# Fitting a nanobody to a YdhG-like domain

A protein surface that mixes charged, polar and oily groups poses an awkward chemical problem. A binder gains by covering the oily parts, but each polar group it takes away from water needs a new partner. The site on our target, a YdhG-like domain-containing protein from Cytophagia, is such a mixture, set on a mostly helical surface.

The target sequence: MNRFQPIGFQDLDDLFEFIPDEELQLVKVLRNLVYDCIPEVQEKLSYNVPFFRLKRNICFIWPGSVPWGGTFKGVQFGFIQGHLLSHDGYLETGKRKYVRTKIFKKPQEIEFDKMSALLFEALEIDQKT

The starting nanobody (VHH): QVQLQESGGGLVQAGGSLRLSCAASGNIFSNYPMGWYRQAPGKERELVASITLFGRTLYADSVKGRFTISRDNAKNTVYLQMNSLKPEDTAVYYCAANDPAGWGRLEKGSEYVEYWGQGTQVTVSS

In silico complex, binder last:
């Protein structure tokens, strides 16, 4: 627990109980998407949110109600090595050098084909080294 | 109330067909991969077929080409169409909903299943 995040979850169930139902629905759909694309991925809480890795961290799911100095509406999906992805502006860069993200507010906003293609590309990048 | 309810089991001759149905509560149907397991007398419960929220399927080698899993989102129902049935398919068939973390690990048994149905008997006579 750090000063930007005055909470601590022991497991996914703690996270699921903490976040509102609309964020929980998005988190569950996005978790289904990650495992559908990368069935062998390893999931671990980092910063109280799900991170997914094989050799290295690949992606994460950040519910907006889980604070990092503040909160936001929706659920953020992030690619750790997003700078290497061919996303044609679909993902947000912000001020981050490597991470690229997309915030979803409704399950219907999740474009399965685009996200799957990005997840497969991210998997390929993870496996190159 | 009942979270997963199977129907469609029964007695059938070898070479015949059955369709199993599993009606699920909307919360389970919308948030979990769904599937079918079976347990023959004296054996461990084993995966038969599974389907994700996005329609990807996984089948046990013993049923590939003979069984088809599908989902009807309007009815919150998963189906198992069983064709070319063999006496070896005789078992109690269970509808299941599993955590997505189990998707790539389903052949290692039932440890990721969070909800089970009550089971329906399928008996294939020779």
């Amino acid at each position: 627990m750090n000063r930007f995040q005055p909470i601590g979850f022991q497991d996914l169930d703690d996270l699921f109980e903490f976040i509102p139902d609309e964020e929980l629905q998005l988190v569950k759909v996005l978790r289904n998407l990650v495992y559908d694309c990368i069935p062998e991925v390893q999931e671990k809480l980092s910063y109280n949110v799900p991170f997914f890795r094989l050799k290295r961290n690949i992606c994460f799911i950040w519910p907006g109600s889980v604070p990092w100095g503040g909160t936001f509406k929706g659920v953020q999906f992030g690619f750790i090595q997003g700078h290497l992805l061919s996303h044609d502006g679909y993902l947000e860069t912000g001020k981050r050098k490597y991470v690229r993200t997309k915030i979803f507010k409704k399950p219907q906003e999740i474009e399965f084909d685009k996200m799957s293609a990005l997840l497969f590309e991210a998997l390929e990048i993870d496996q190159k080294t | 109330q009942v979270q997963l309810q199977e129907s469609g089991g029964g007695l059938v001759q070898a070479g015949g067909s059955l369709r199993l149905s599993c009606a699920a509560s909307g919360n389970i149907f919308s948030n979990y991969p769904m599937g079918w397991y079976r347990q023959a007398p004296g054996k461990e419960r084993e995966l038969v077929a599974s389907i994700t929220l996005f329609g990807r399927t996984l089948y046990a080698d013993s049923v590939k080409g003979r069984f088809t899993i599908s989902r009807d989102n309007a009815k919150n129902t998963v189906y198992l169409q069983m064709n070319s049935l063999k006496p070896e398919d005789t078992a109690v068939y269970y509808c299941a909903a599993n955590d997505p973390a189990g998707w790539g690990r389903l052949e290692k048994g039932s440890e990721y299943v969070e909800y089970w149905g009550q089971g329906t008997q399928v008996t294939v006579s020779s």

Every structure and binding outcome here comes from prediction, and none has been measured. Residues are numbered sequentially along each chain, without an antibody numbering scheme. Each step makes one or more swaps in the binding loops (CDRs) of the parent sequence, meaning the best design so far.

## CDR3 and its polar contacts

Step 1. Binder D99 forms a salt bridge with target R31. What does D99Y do?

Prediction: Binding is sharply reduced, and the parent sequence stays. The variant has no reliable placement on the target. Tyrosine is bulky and neutral, so it probably cannot replace a carboxylate opposite arginine.

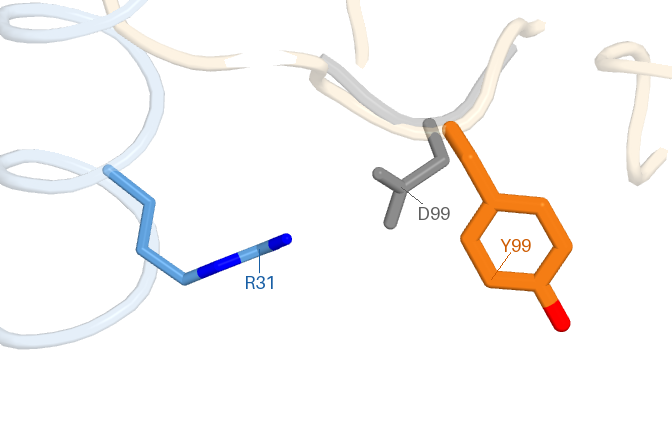
D99Y overlaid on the parent's pose near target R31, with the old side chain gray, the new one orange and the target's residues blue. The close-ups each come from a single predicted structure, whose polar contacts are dashed; the discussion ignores those that don't recur across predictions.

Step 2. Binder R105 hydrogen-bonds to the backbone of target P39, in a loop. How does R105F fare?

Prediction: Affinity is far lower, and the swap is dropped. The docking becomes uncertain, perhaps partly because phenylalanine's ring has no hydrogen bond donor to offer.

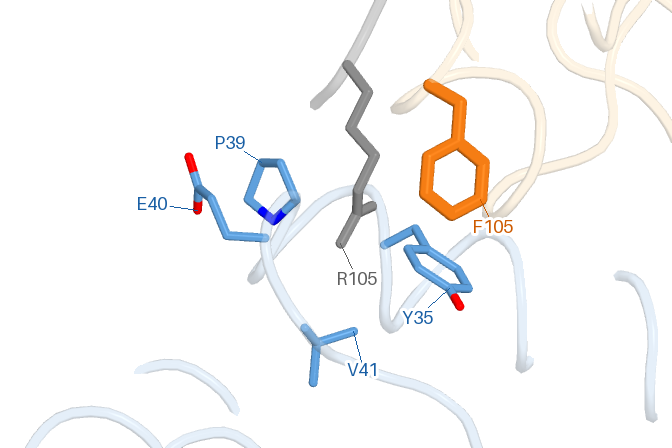
R105F on the parent's pose, beside target Y35, P39, E40 and V41.

Step 3. What if D99L and R105W replace the partners of target R31 and P39 together?

Prediction: The pair greatly diminishes binding and is discarded. No convincing complex emerges. Both positions trade charge for hydrophobic bulk, which seems a poor match for their polar partners.

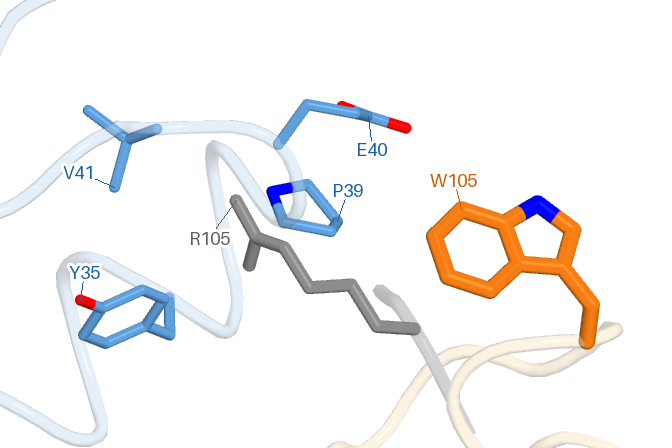
R105W on the parent's pose, with target Y35, P39, E40 and V41.

## Along the target helix

Step 4. In CDR2, T52 hydrogen-bonds to target D36 and rests against it, while CDR3's A101 touches target Y35. What follows from T52S and A101R?

Prediction: Affinity is higher, and both swaps enter the parent sequence. S52 keeps the hydrogen bond with less packing, and R101 lies against Y35, although near the like charge of target R31. Arginine's long chain may cover the ring well enough to offset that repulsion, but neither swap is tested alone.

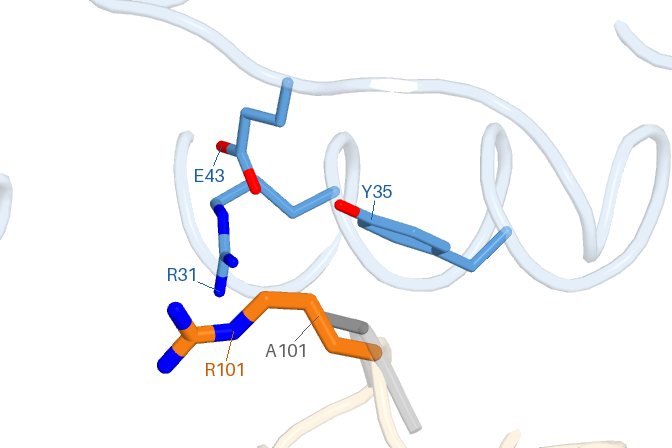
A101R with target R31, Y35 and E43.

Step 5. Binder L53 sits against target N32. Does L53I make a difference?

Prediction: Binding is much reduced, so leucine stays. There is no dependable complex whose contacts could explain this. Isoleucine branches closer to the backbone, which might be awkward with the loops as they stand.

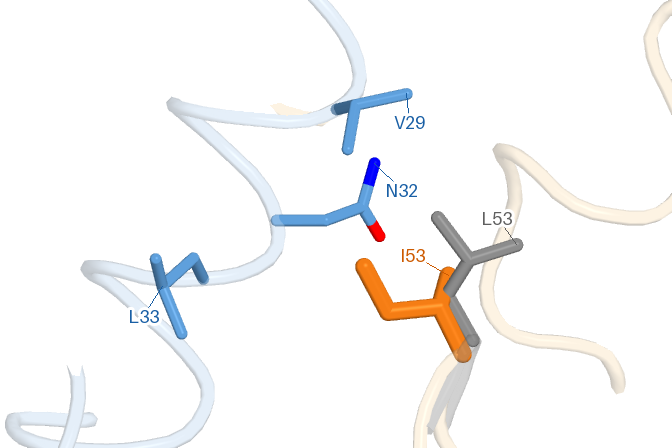
L53I on the parent's pose, near target V29, N32 and L33.

Step 6. Binder F54 nestles among target N32, L33, D36 and F112, and binder R101 meets Y35 near R31. What comes of F54K with R101M?

Prediction: Affinity is far lower, and neither swap is kept. The binding geometry is unresolved. Putting lysine's charge beside oily L33 and F112 is a plausible cost, though R101M may contribute.

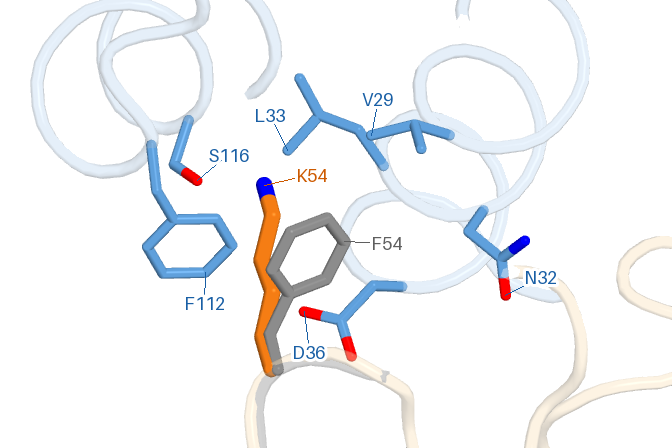
F54K on the parent's pose, among target N32, L33, D36 and F112.

Step 7. Target N32 is grazed by binder P33, in CDR1, and contacted more fully by binder L53. How about P33K and L53N?

Prediction: These swaps strongly diminish binding, leaving the parent sequence in place. The nanobody finds no clear position. Losing proline's rigidity, leucine's nonpolar surface or both could be responsible.

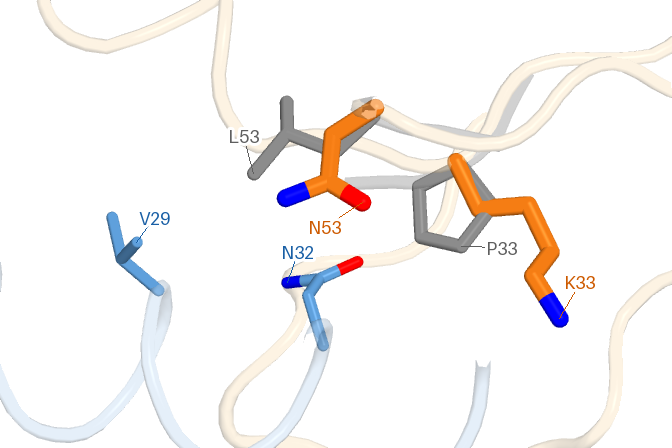
L53N and P33K on the parent's pose, with target V29 and N32.

## Around target D36

Step 8. Binder S52 hydrogen-bonds to target D36, and binder R56 engages both its charge and its backbone. In CDR3, R101 touches target Y35, while R105 meets target P39 and E40. What happens with S52N, R56F, R101L and R105S?

Prediction: Binding is heavily reduced, and the set is dropped. No trustworthy arrangement appears. Removing three arginines, two of them beside acidic residues, probably sacrifices too much polar pairing.

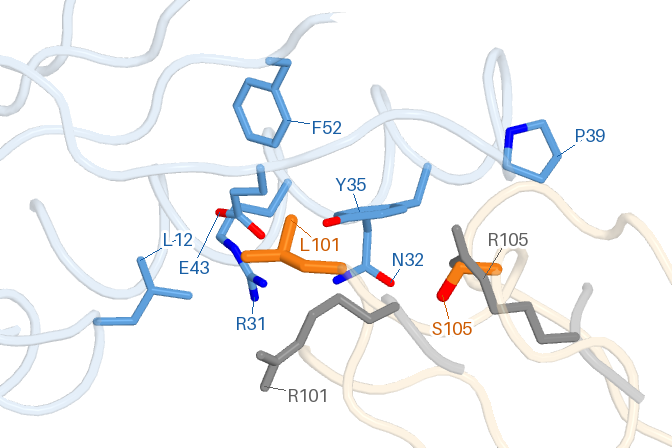
R101L and R105S on the parent's pose, near target R31, Y35, P39 and E43.

Step 9. Binder S30 brushes target V29, F54 covers the patch at target L33 and F112, R56 pairs with target D36, and P100 lies against target R31, N32 and Y35. Where do S30A, F54P, R56L and P100V lead?

Prediction: Affinity is much lower, and the parent sequence stands. The new contacts cannot be assigned with confidence. An aromatic ring and a charge disappear, and adding one proline while removing another may reshape two loops.

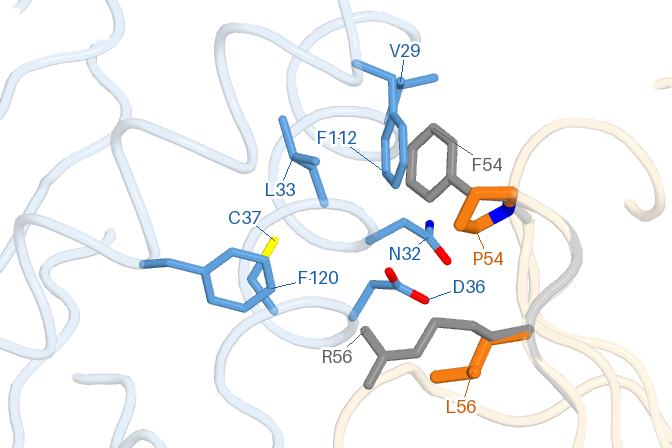
F54P and R56L on the parent's pose, with target N32, L33, D36 and F112.

Step 10. Binder R56 makes a salt bridge with target D36 and a hydrogen bond to its backbone. What does R56G do alone?

Prediction: Binding is reduced, so arginine remains. G56 only skims D36. This single swap suggests that arginine's polar contacts are useful, although glycine may also loosen the loop.

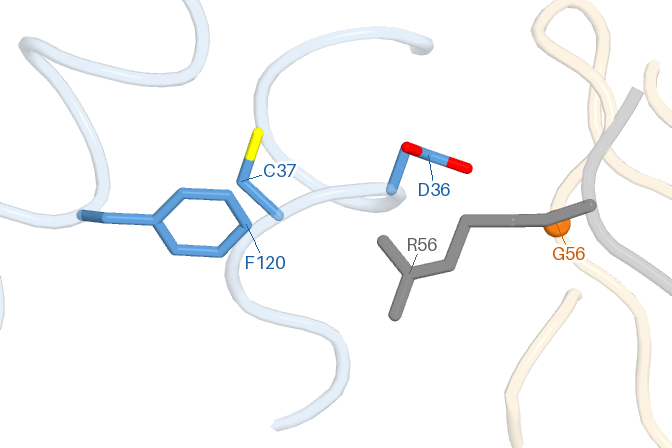
R56G with target D36, C37 and F120.

## CDR1 and its neighbouring loops

Step 11. Binder N31 leans on target K28 and hydrogen-bonds through its backbone to target N32. What is the effect of N31T?

Prediction: The swap boosts binding and joins the parent sequence. T31 preserves both contacts and also reaches target Q25. Elsewhere, binder P33 settles against target N32, while R105 loses its hydrogen bond to target P39. Threonine's compact, branched shape may fit this end of the helix better.

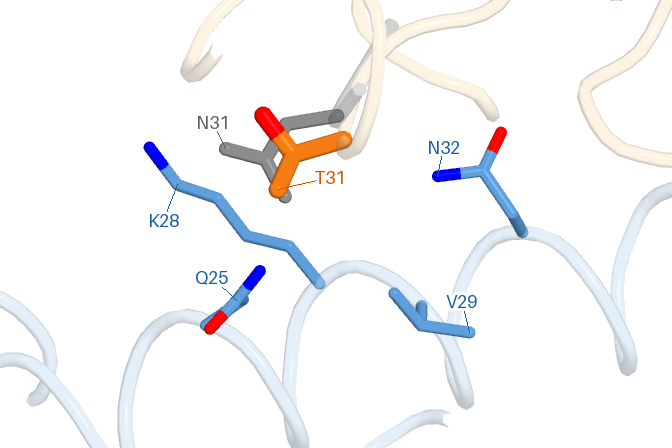
N31T with target Q25, K28, V29 and N32.

Step 12. In CDR3, P100 contacts target R31, N32 and Y35, while W103 now only brushes target Y35, D36 and P39. How do P100W and W103H fare?

Prediction: Affinity is far lower, and both are discarded. W100 makes only glancing contact with N32 and Y35, and H103 has no consistent partner. In CDR2, F54 loses its packing against target N32, and R56 its bond to the D36 backbone. Tryptophan may be too large for proline's place, though the two swaps cannot be separated.

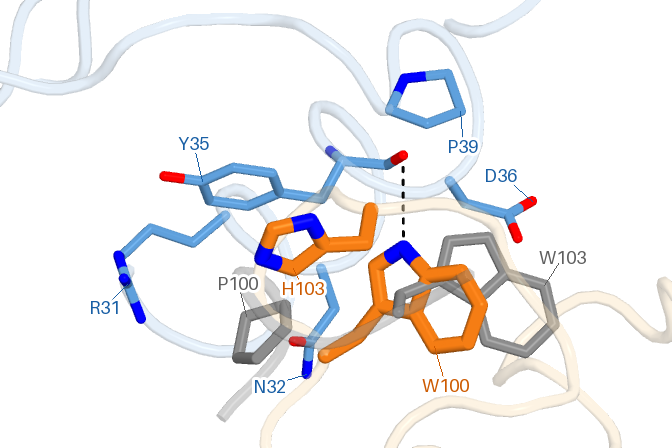
P100W and W103H with target R31, N32, Y35, D36 and P39.

Step 13. Binder S30 lightly touches target Q25 and V29, P33 meets target N32, S52 bonds to target D36, and L53 spans target V29 and N32. What about S30T, P33V, S52N and L53S?

Prediction: Binding is greatly reduced, and nothing carries forward. The complex is too uncertain to read. Serine may be too small and polar at 53, and asparagine may not reproduce the hydroxyl's geometry at 52.

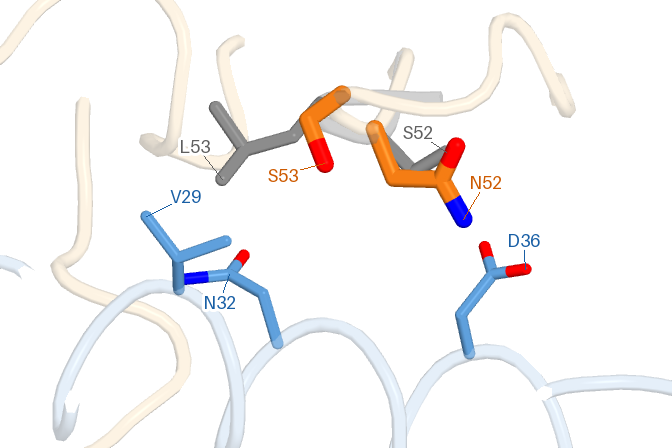
S52N and L53S on the parent's pose, beside target V29, N32 and D36.

Step 14. Binder Y32 hydrogen-bonds to target K28, and L53 rests on target V29 and N32. CDR3's K108 and G109 make no lasting target contact. What results from Y32N, L53I, K108R and G109A?

Prediction: Binding is improved, and all four enter the parent sequence. The binder's new N32 just grazes target N32, I53 keeps leucine's contacts, and R108 and A109 remain without stable partners. Binder T31 and P33 lose their packing against target Q25 and N32, respectively. These contacts do not explain the gain. Since L53I alone lowers predicted affinity in step 5, its effect apparently depends on the surrounding sequence.

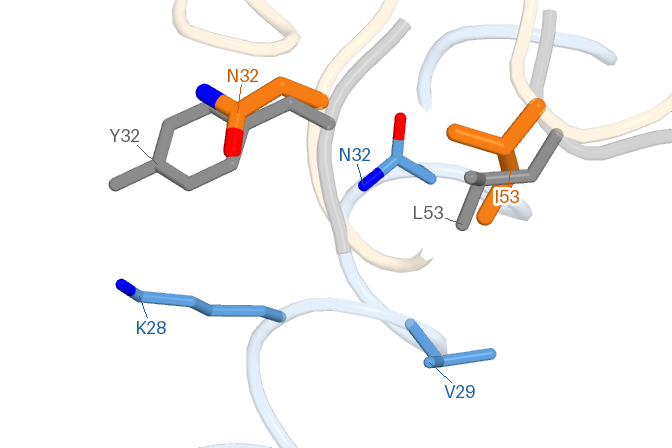
L53I and Y32N with target K28, V29 and N32.

Step 15. Binder P33 skims target N32, I53 touches target V29 and N32, F54 covers the patch at target L33 and F112, and P100 meets target R31, N32 and Y35. What do P33Q, I53H, F54W and P100T bring?

Prediction: Affinity is much lower, and the parent sequence is retained. No credible docking emerges. Replacing two prolines while adding bulk to CDR2 probably disturbs the fit along the helix.

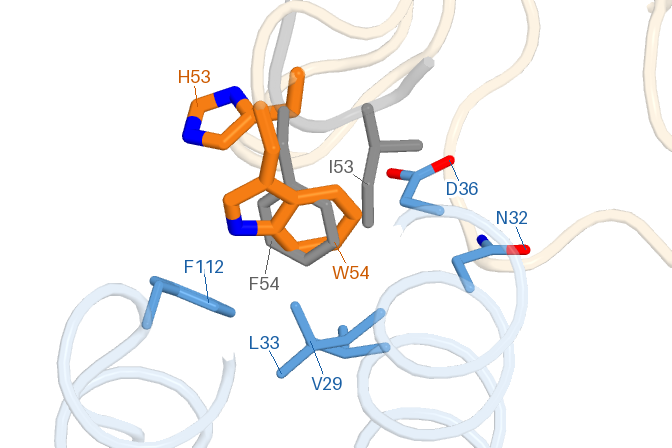
F54W and I53H with target V29, N32, L33, D36 and F112.

## What this surface wants from a binder

The best design comes from step 14 and carries N31T, Y32N, T52S, L53I, A101R, K108R and G109A. Its predicted affinity is far higher than the starting nanobody's, and its interface is modelled with moderate confidence.

The final sequence: QVQLQESGGGLVQAGGSLRLSCAASGNIFSTNPMGWYRQAPGKERELVASISIFGRTLYADSVKGRFTISRDNAKNTVYLQMNSLKPEDTAVYYCAANDPRGWGRLERASEYVEYWGQGTQVTVSS

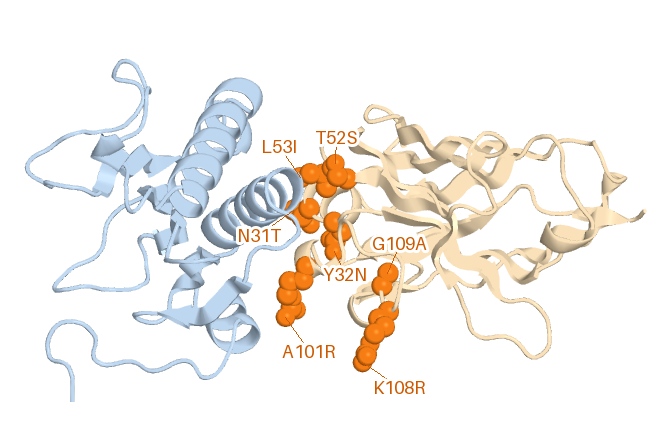
The final complex, with the target pale blue, the binder pale orange and side chains that differ from the start as orange spheres.

The predictions favor complementary charges, with binder R56 facing target D36 and binder D99 facing target R31, supported by a small hydroxyl at 52. Between them, they favor nonpolar packing: leucine or, depending on context, isoleucine at 53, F54 against target L33 and F112, and a compact P100 beside target Y35. The evidence for F54 and P100 comes from their contacts and from combined swaps. Threonine is preferred to asparagine at binder position 31, and R101 is accommodated against target Y35.

The predictions disfavor removing the side chain at binder position 56, putting hydrophobic residues at 99 or 105, and combinations that make 53 or 54 polar or replace the prolines at 33 and 100.